# Reading an antibody interface: an Fv against KhpA

The target was the RNA-binding protein KhpA: MSAVVVDAVEHLVRGIVDNPDDVRVDLITSRRGRTVEVHVHPDDLGKVIGRGGRTATALRTLVAGIGGRGIRVDVVDTDQ

The starting binder was an antibody Fv: VH: QVQLQESGPGLVKPSQTLSLTCSFSGFSLSTGVYGVGWIRQPSGKGLEWLAYINYNDRIRYNPSLKSRLTISKDTSKNQVSLKITSVTAADTAVYFCARVEEMVLDYWGQGTLVTVSS VL: DIQMTQSTSSLSASVGDRVTITCRASQRVGELVAWYQQKPGKAVKLLIYYTDNLKSGVPSRFSGSGSGTDYTLTISSLQQEDFATYFCQQGLRIPWTFGQGTKLEIK

The predicted pose of the binder on its target:
Amino acid sequence: MSAVVVDAVEHLVRGIVDNPDDVRVDLITSRRGRTVEVHVHPDDLGKVIGRGGRTATALRTLVAGIGGRGIRVDVVDTDQ
Amino acid sequence: QVQLQESGPGLVKPSQTLSLTCSFSGFSLSTGVYGVGWIRQPSGKGLEWLAYINYNDRIRYNPSLKSRLTISKDTSKNQVSLKITSVTAADTAVYFCARVEEMVLDYWGQGTLVTVSS
Amino acid sequence: DIQMTQSTSSLSASVGDRVTITCRASQRVGELVAWYQQKPGKAVKLLIYYTDNLKSGVPSRFSGSGSGTDYTLTISSLQQEDFATYFCQQGLRIPWTFGQGTKLEIK
């Protein structure tokens, strides 16, 4: 389940960005629940968020479809 | 509906610690991927971003002020606090808190004036 | 730090005018640029995020554009309530930085 979610998100994001080798997708489990963290090259942050947030929304829909509801998707800023 | 409200001391003496609280409603730091950030504006001047804290305790500080800033949250009370140590007159400003979503400050409080004066 | 420059500090226009406010970044910002409206005594209001996305509830006369280092906010037909100071902001790199602001005044 969790490896499938990470692989699906990573595959989609690598298809969107200009720097696919910088893409890293991690599944984080904590007391707050489960979060898919998406890390990309700084020049690609805008592409992953997308116009009107539609790309980020699509990622959240994908994660919900594969892993069930309750998994957050966090597109991480460049300073981490 | 999303609302944020700042509260602070109004007046702080130089060298003391300025403490600010942001109380918010209409969203939670226990669900979603929201954060709360702090921005200040000296009189007649531009906006300066200070810090934010996210739902997962991820913290970012403005590097120019990092040594004097501490941000924290109380998720159960829907509050975020900022402390600024060793204040000087240069810290006199209107202080805003705002909700952070994906590097954007989408809802702001009305701001609270803090004056640093002897 | 990425510097955001609004070369015009004050702009006068009449109701009904088309107004364009510009913002230049000191380096590329990945189109992660937002525009804010500030009025005295009111909360700052997000208008445009990610260069050209209109925030829900913001009138359609507001639009944004740009790429690379050059970004603009346009008000297609200025209204009386549009008196305000407008700021651009980059969200690509910490510290997030704002332009100096452009005060829009009605003639």

The site on KhpA included a helical patch (P42, D43, L45, G46, I49), a glycine-rich loop carrying R51, strands bearing E37, R72 and D74, and an acidic tail around D77 and D79. Numbering is sequential along each chain and follows no antibody scheme. Binder residues are marked VH or VL.

All structures and binding outcomes here came from computation, and none was measured. Each trial mutated the running best, initially the starting Fv, and was compared with it.

## 1. VH S30N

VH S30, in CDR-H1, hydrogen-bonded through its backbone to target R72. On this prediction, S30N would make binding about the same, and it was not kept. Asparagine made the same bond, as might be expected of a backbone contact.

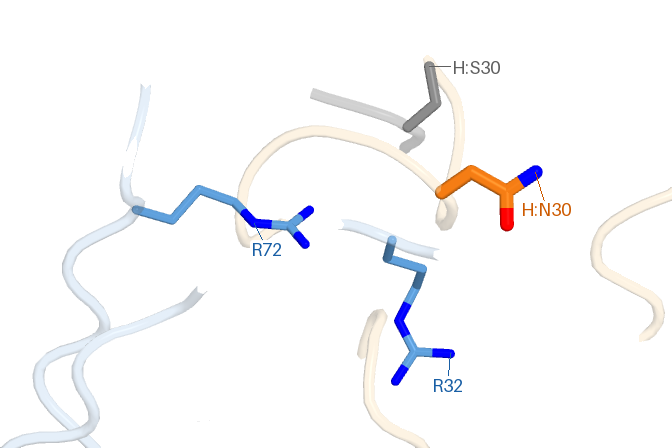
VH S30N beside target R32 and R72, with the old side chain gray, the new one orange and target residues blue. Each close-up shows one of several predicted models, with close polar atoms joined by dashes; some don't hold up in repeat predictions, and the text doesn't count them.

## 2. VH M103R

VH M103, in CDR-H3, lay against target L45 and D77. In silico, M103R lowered affinity, so methionine stayed. The variant could not be placed reliably. Although arginine might pair with aspartate, its charge probably suited the neighbouring leucine poorly.

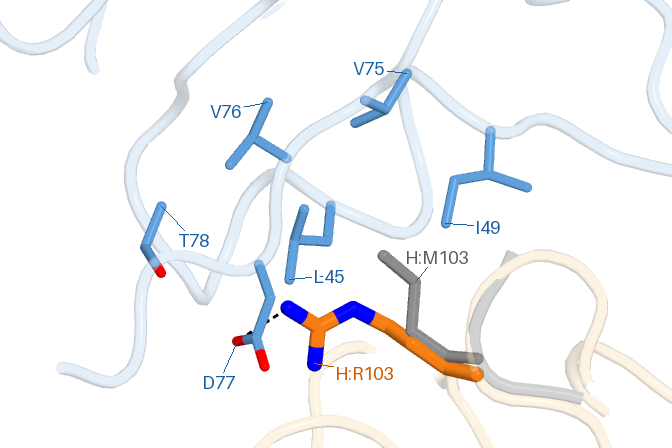
VH M103R with target L45, I49 and V75 through T78.

## 3. VL R93Q

The binder was changed by VL R93Q in CDR-L3, where arginine had rested on target P42. What followed was a predicted impairment of binding, and the mutation was dropped. No dependable structure emerged, so contacts could not explain the loss.

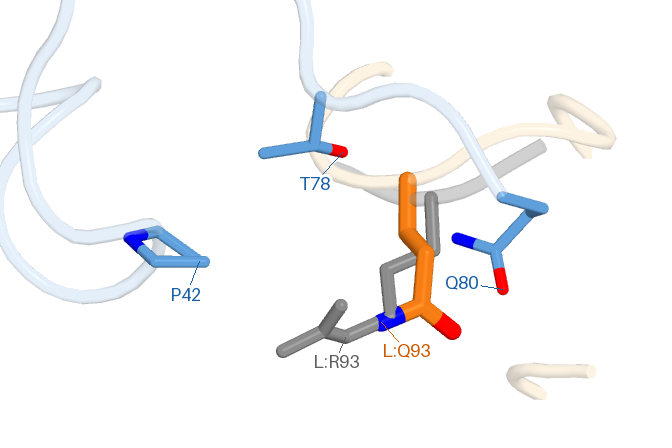
VL R93Q with target P42, T78 and Q80.

## 4. VH R60N

VH R60, in CDR-H2, formed a salt bridge with target D77 and leaned on D79. Introducing R60N decreased the computed affinity, so arginine remained. The resulting pose was uncertain, but a short, neutral amide presumably could not replace a long cation beside the acidic tail.

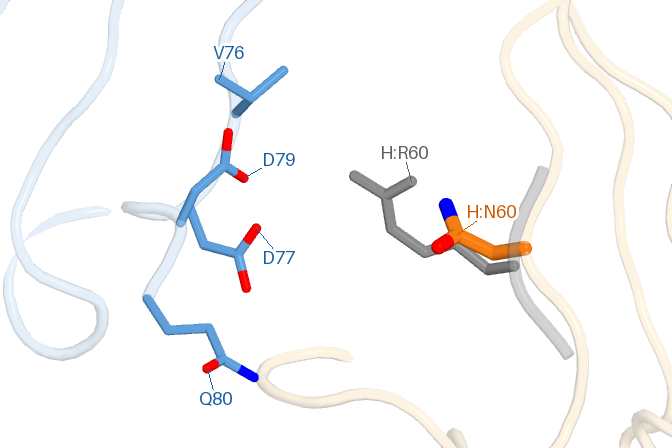
VH R60N with target V76, D77, D79 and Q80.

## 5. VL L92N

VL L92, in CDR-L3, touched target P42 and L45, while its backbone bonded to T78. On this prediction, L92N would make binding stronger, and it entered the running best. Asparagine hydrogen-bonded to the backbone of target P42, suggesting that a polar partner served this spot better than leucine's nonpolar contact.

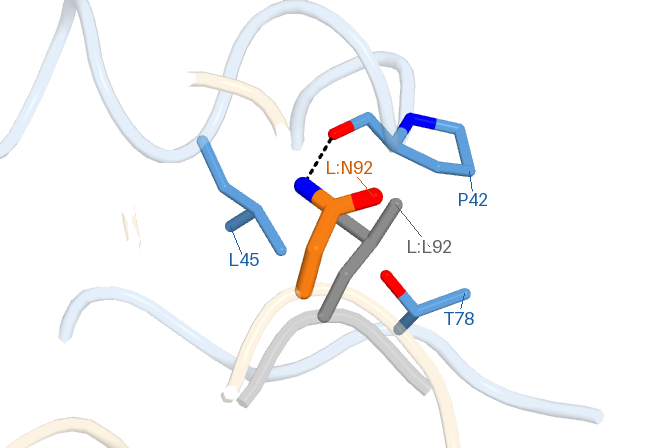
VL L92N with target P42, L45 and T78.

## 6. VH V33Y/Y55T

VH V33 in CDR-H1 and VH Y55 in CDR-H2 both lay against target R72 and D74, the tyrosine also hydrogen-bonding to D74. In silico, V33Y/Y55T left affinity roughly unaltered, and neither mutation was kept.

VH Y33 reached target R60 and V73, while VH T55 only grazed R72. A hydrogen bond to target R72 was lost at VH G32 and gained at VH N56. Gains and losses may have cancelled, but the mutations' separate effects were unknown.

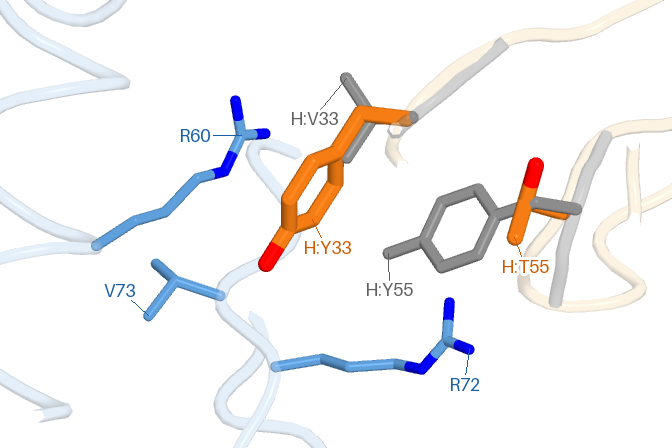
VH V33Y/Y55T with target R60, R72 and V73, the old binder overlaid on the new pose.

## 7. VH M103R

The binder, now carrying VL N92, was again changed by VH M103R, replacing the methionine against target L45 and D77. What followed was a large predicted impairment, and methionine stayed. Again no trustworthy pose emerged. Losses in both backgrounds suggested that this partly hydrophobic patch disfavored a bulky cation.

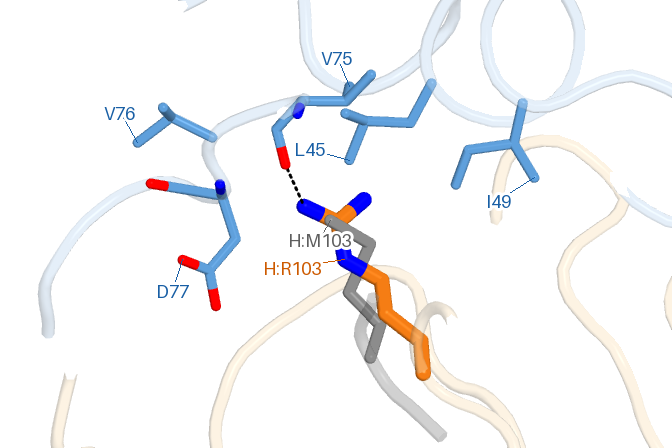
VH M103R with target L45, I49, V75, V76 and D77.

## 8. VH Y55K

VH Y55 contacted target R72 and hydrogen-bonded to D74. Introducing Y55K decreased the modelled affinity, and it was set aside. Lysine made a backbone bond to target R72 but brought its charge near target R60, while VH S30 and G32 lost their bonds to R72. Repulsion and a disturbed CDR-H1 plausibly outweighed new bonds elsewhere.

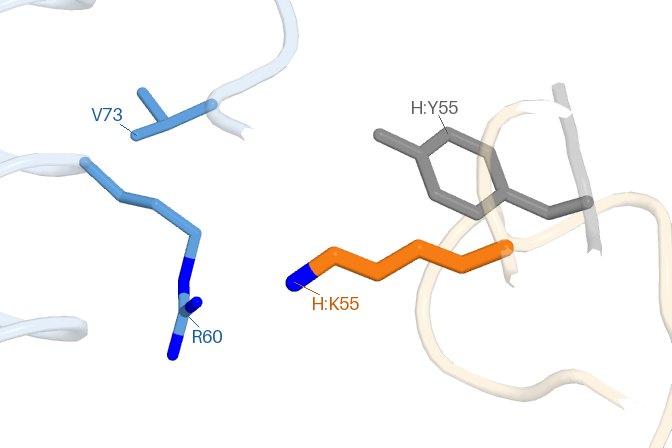
VH Y55K with target R60 and V73, the old binder overlaid on the new pose.

## 9. VH S30N/D57G

VH S30 made its backbone bond to target R72, and VH D57, in CDR-H2, by now only brushed target R32. On this prediction, S30N/D57G would make binding far stronger, and both mutations were carried forward.

VH N30 hydrogen-bonded to target R32, whereas VH G57 had no lasting contact. Elsewhere, VH R60 and VL Y50 gained bonds to the backbones of target D77 and G52, respectively. Glycine may have let the loop settle differently. S30N alone had been neutral in an earlier background, but D57G was not tested alone, so the gain may have needed both.

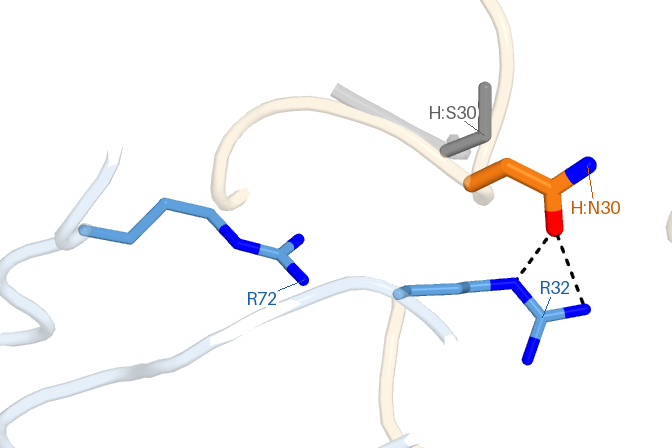
VH S30N with target R32 and R72.

## 10. VH R60K

VH R60 now held target D77 by both a salt bridge and a bond to its backbone, and still touched D79. In silico, R60K lowered affinity sharply and was rejected. Lysine merely skimmed target D77, T78 and D79. Positive charge alone was apparently insufficient: arginine's guanidinium group offers more reach and can donate hydrogen bonds over a wider span.

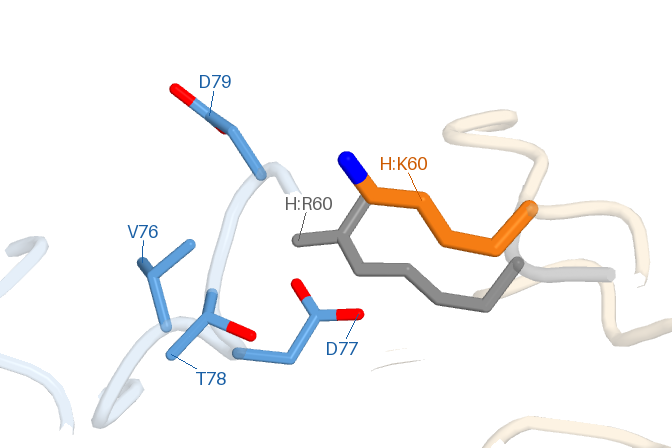
VH R60K with target V76 through D79.

## 11. VH Y52R

The binder was changed by VH Y52R in CDR-H2, where tyrosine had touched and hydrogen-bonded to target D77. What followed was a predicted enhancement of binding, giving a new running best.

VH R52 formed a salt bridge with target D77, and VL W96 settled against the same aspartate. VH R58 also gained a salt bridge with target E37. A cation probably complemented the acidic tail better than a neutral hydroxyl had.

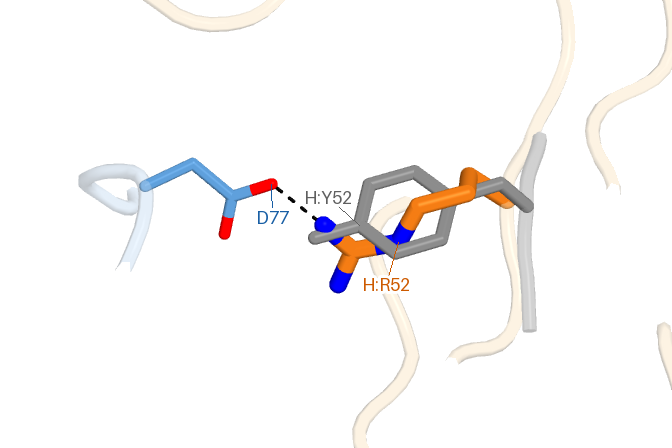
VH Y52R with target D77.

## 12. VL N53Y

VL N53, in CDR-L2, sat against target G52 and hydrogen-bonded to its backbone. Introducing N53Y decreased the expected affinity, so asparagine was retained. Tyrosine preserved the touch but lost the bond. Glycine offers only backbone, which likely favored a compact amide over a large ring.

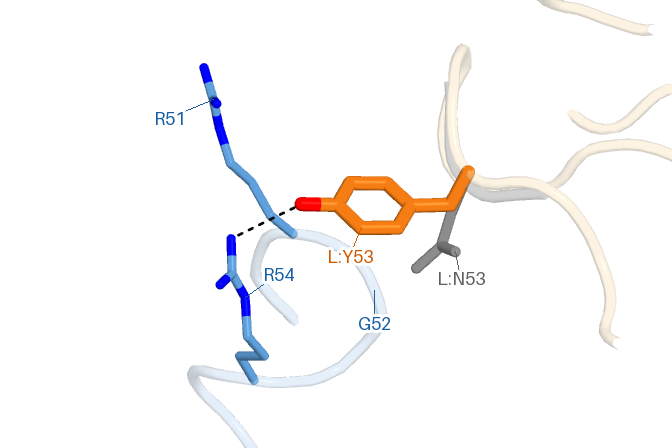
VL N53Y with target R51, G52 and R54, the old binder overlaid on the new pose.

## 13. VL D52S

VL D52, in CDR-L2, formed salt bridges with target R51 and R54 and bonded to the backbone of G52. On this prediction, D52S would make binding weaker, and it was discarded. Serine kept only a faint contact with target G52, presumably lacking the charge and length to engage the arginines.

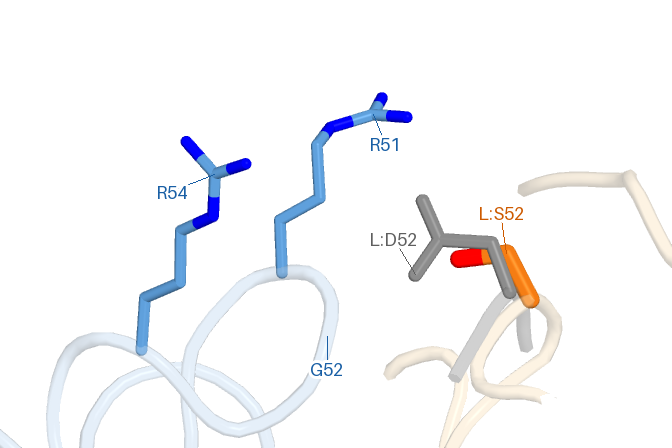
VL D52S with target R51, G52 and R54.

## 14. VH T31I

VH T31, in CDR-H1, scarcely reached target R72. In silico, T31I did not appreciably alter affinity, and the running best stood. Isoleucine was equally peripheral, which probably explained why exchanging a polar side chain for a hydrophobic one mattered little.

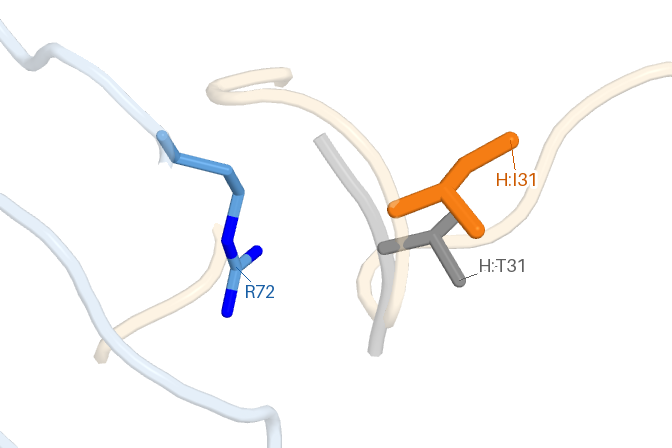
VH T31I with target R72.

## 15. VH N30W/V33H

The binder was changed by VH N30W/V33H. In the running best, VH N30 only brushed target R32 and R72, while VH V33 rested on R72 and D74. What followed was a large predicted impairment, and the pair was dropped.

VH W30 made backbone bonds to target R32 and R72, but VH H33 hardly met target R60 and D74. Bonds from VH N56 to target E37 and from VH E102 to target V75 disappeared. Added bulk may have shifted the heavy-chain loops, though neither mutation could be blamed individually.

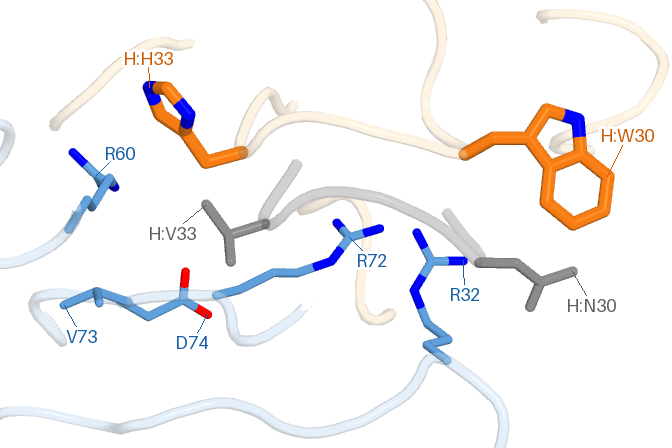
VH N30W/V33H with target R32, R60, R72, V73 and D74.

## 16. VH G32Y/VL P95W

VH G32, in CDR-H1, bonded through its backbone to target R72, while VL P95, in CDR-L3, had no persistent target contact. Introducing G32Y/P95W greatly decreased the predicted affinity, and neither was kept.

VH Y32 only grazed target R60 and R72, VL W95 remained unengaged, and VH E102 lost its hold on target V75. Glycine and proline often set loop shape, so either replacement could have distorted the binding surface.

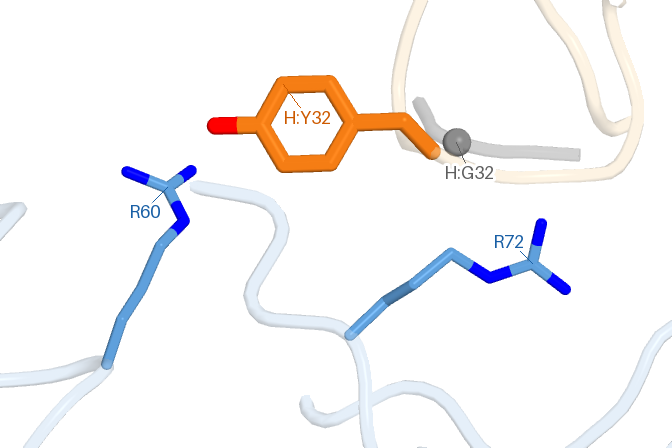
VH G32Y with target R60 and R72.

## The resulting design and what KhpA wants

The overall best carried VH S30N/Y52R/D57G and VL L92N, and was predicted to bind far better than the start, with a confidently modelled interface.

Its sequence was: VH: QVQLQESGPGLVKPSQTLSLTCSFSGFSLNTGVYGVGWIRQPSGKGLEWLARINYNGRIRYNPSLKSRLTISKDTSKNQVSLKITSVTAADTAVYFCARVEEMVLDYWGQGTLVTVSS VL: DIQMTQSTSSLSASVGDRVTITCRASQRVGELVAWYQQKPGKAVKLLIYYTDNLKSGVPSRFSGSGSGTDYTLTISSLQQEDFATYFCQQGNRIPWTFGQGTKLEIK

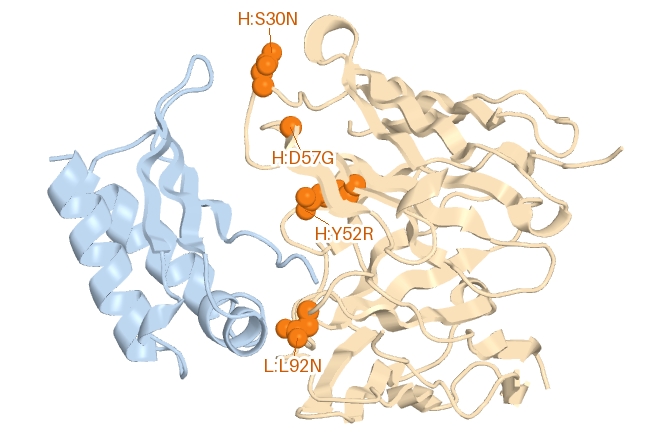
The whole final complex, with the target pale blue, the binder pale orange and side chains differing from the start as orange spheres.

The predictions favored arginines at VH 52 and 60 around target D77, and hydrophobic methionine at VH 103 against target L45 and I49. At the target's glycine-rich loop, they favored aspartate at VL 52 for the nearby arginines and asparagine at VL 53 for the backbone. Near target P42, they preferred asparagine at VL 92 and arginine at VL 93. Asparagine at VH 30 and glycine at VH 57 were favored as a pair.

They argued against adding positive charge indiscriminately, as at VH 55 or 103, and against treating lysine as equivalent to arginine at VH 60. They also disfavored the bulky pairs VH N30W/V33H and VH G32Y/VL P95W, although tyrosine at VH 33 was tolerated alongside threonine at VH 55.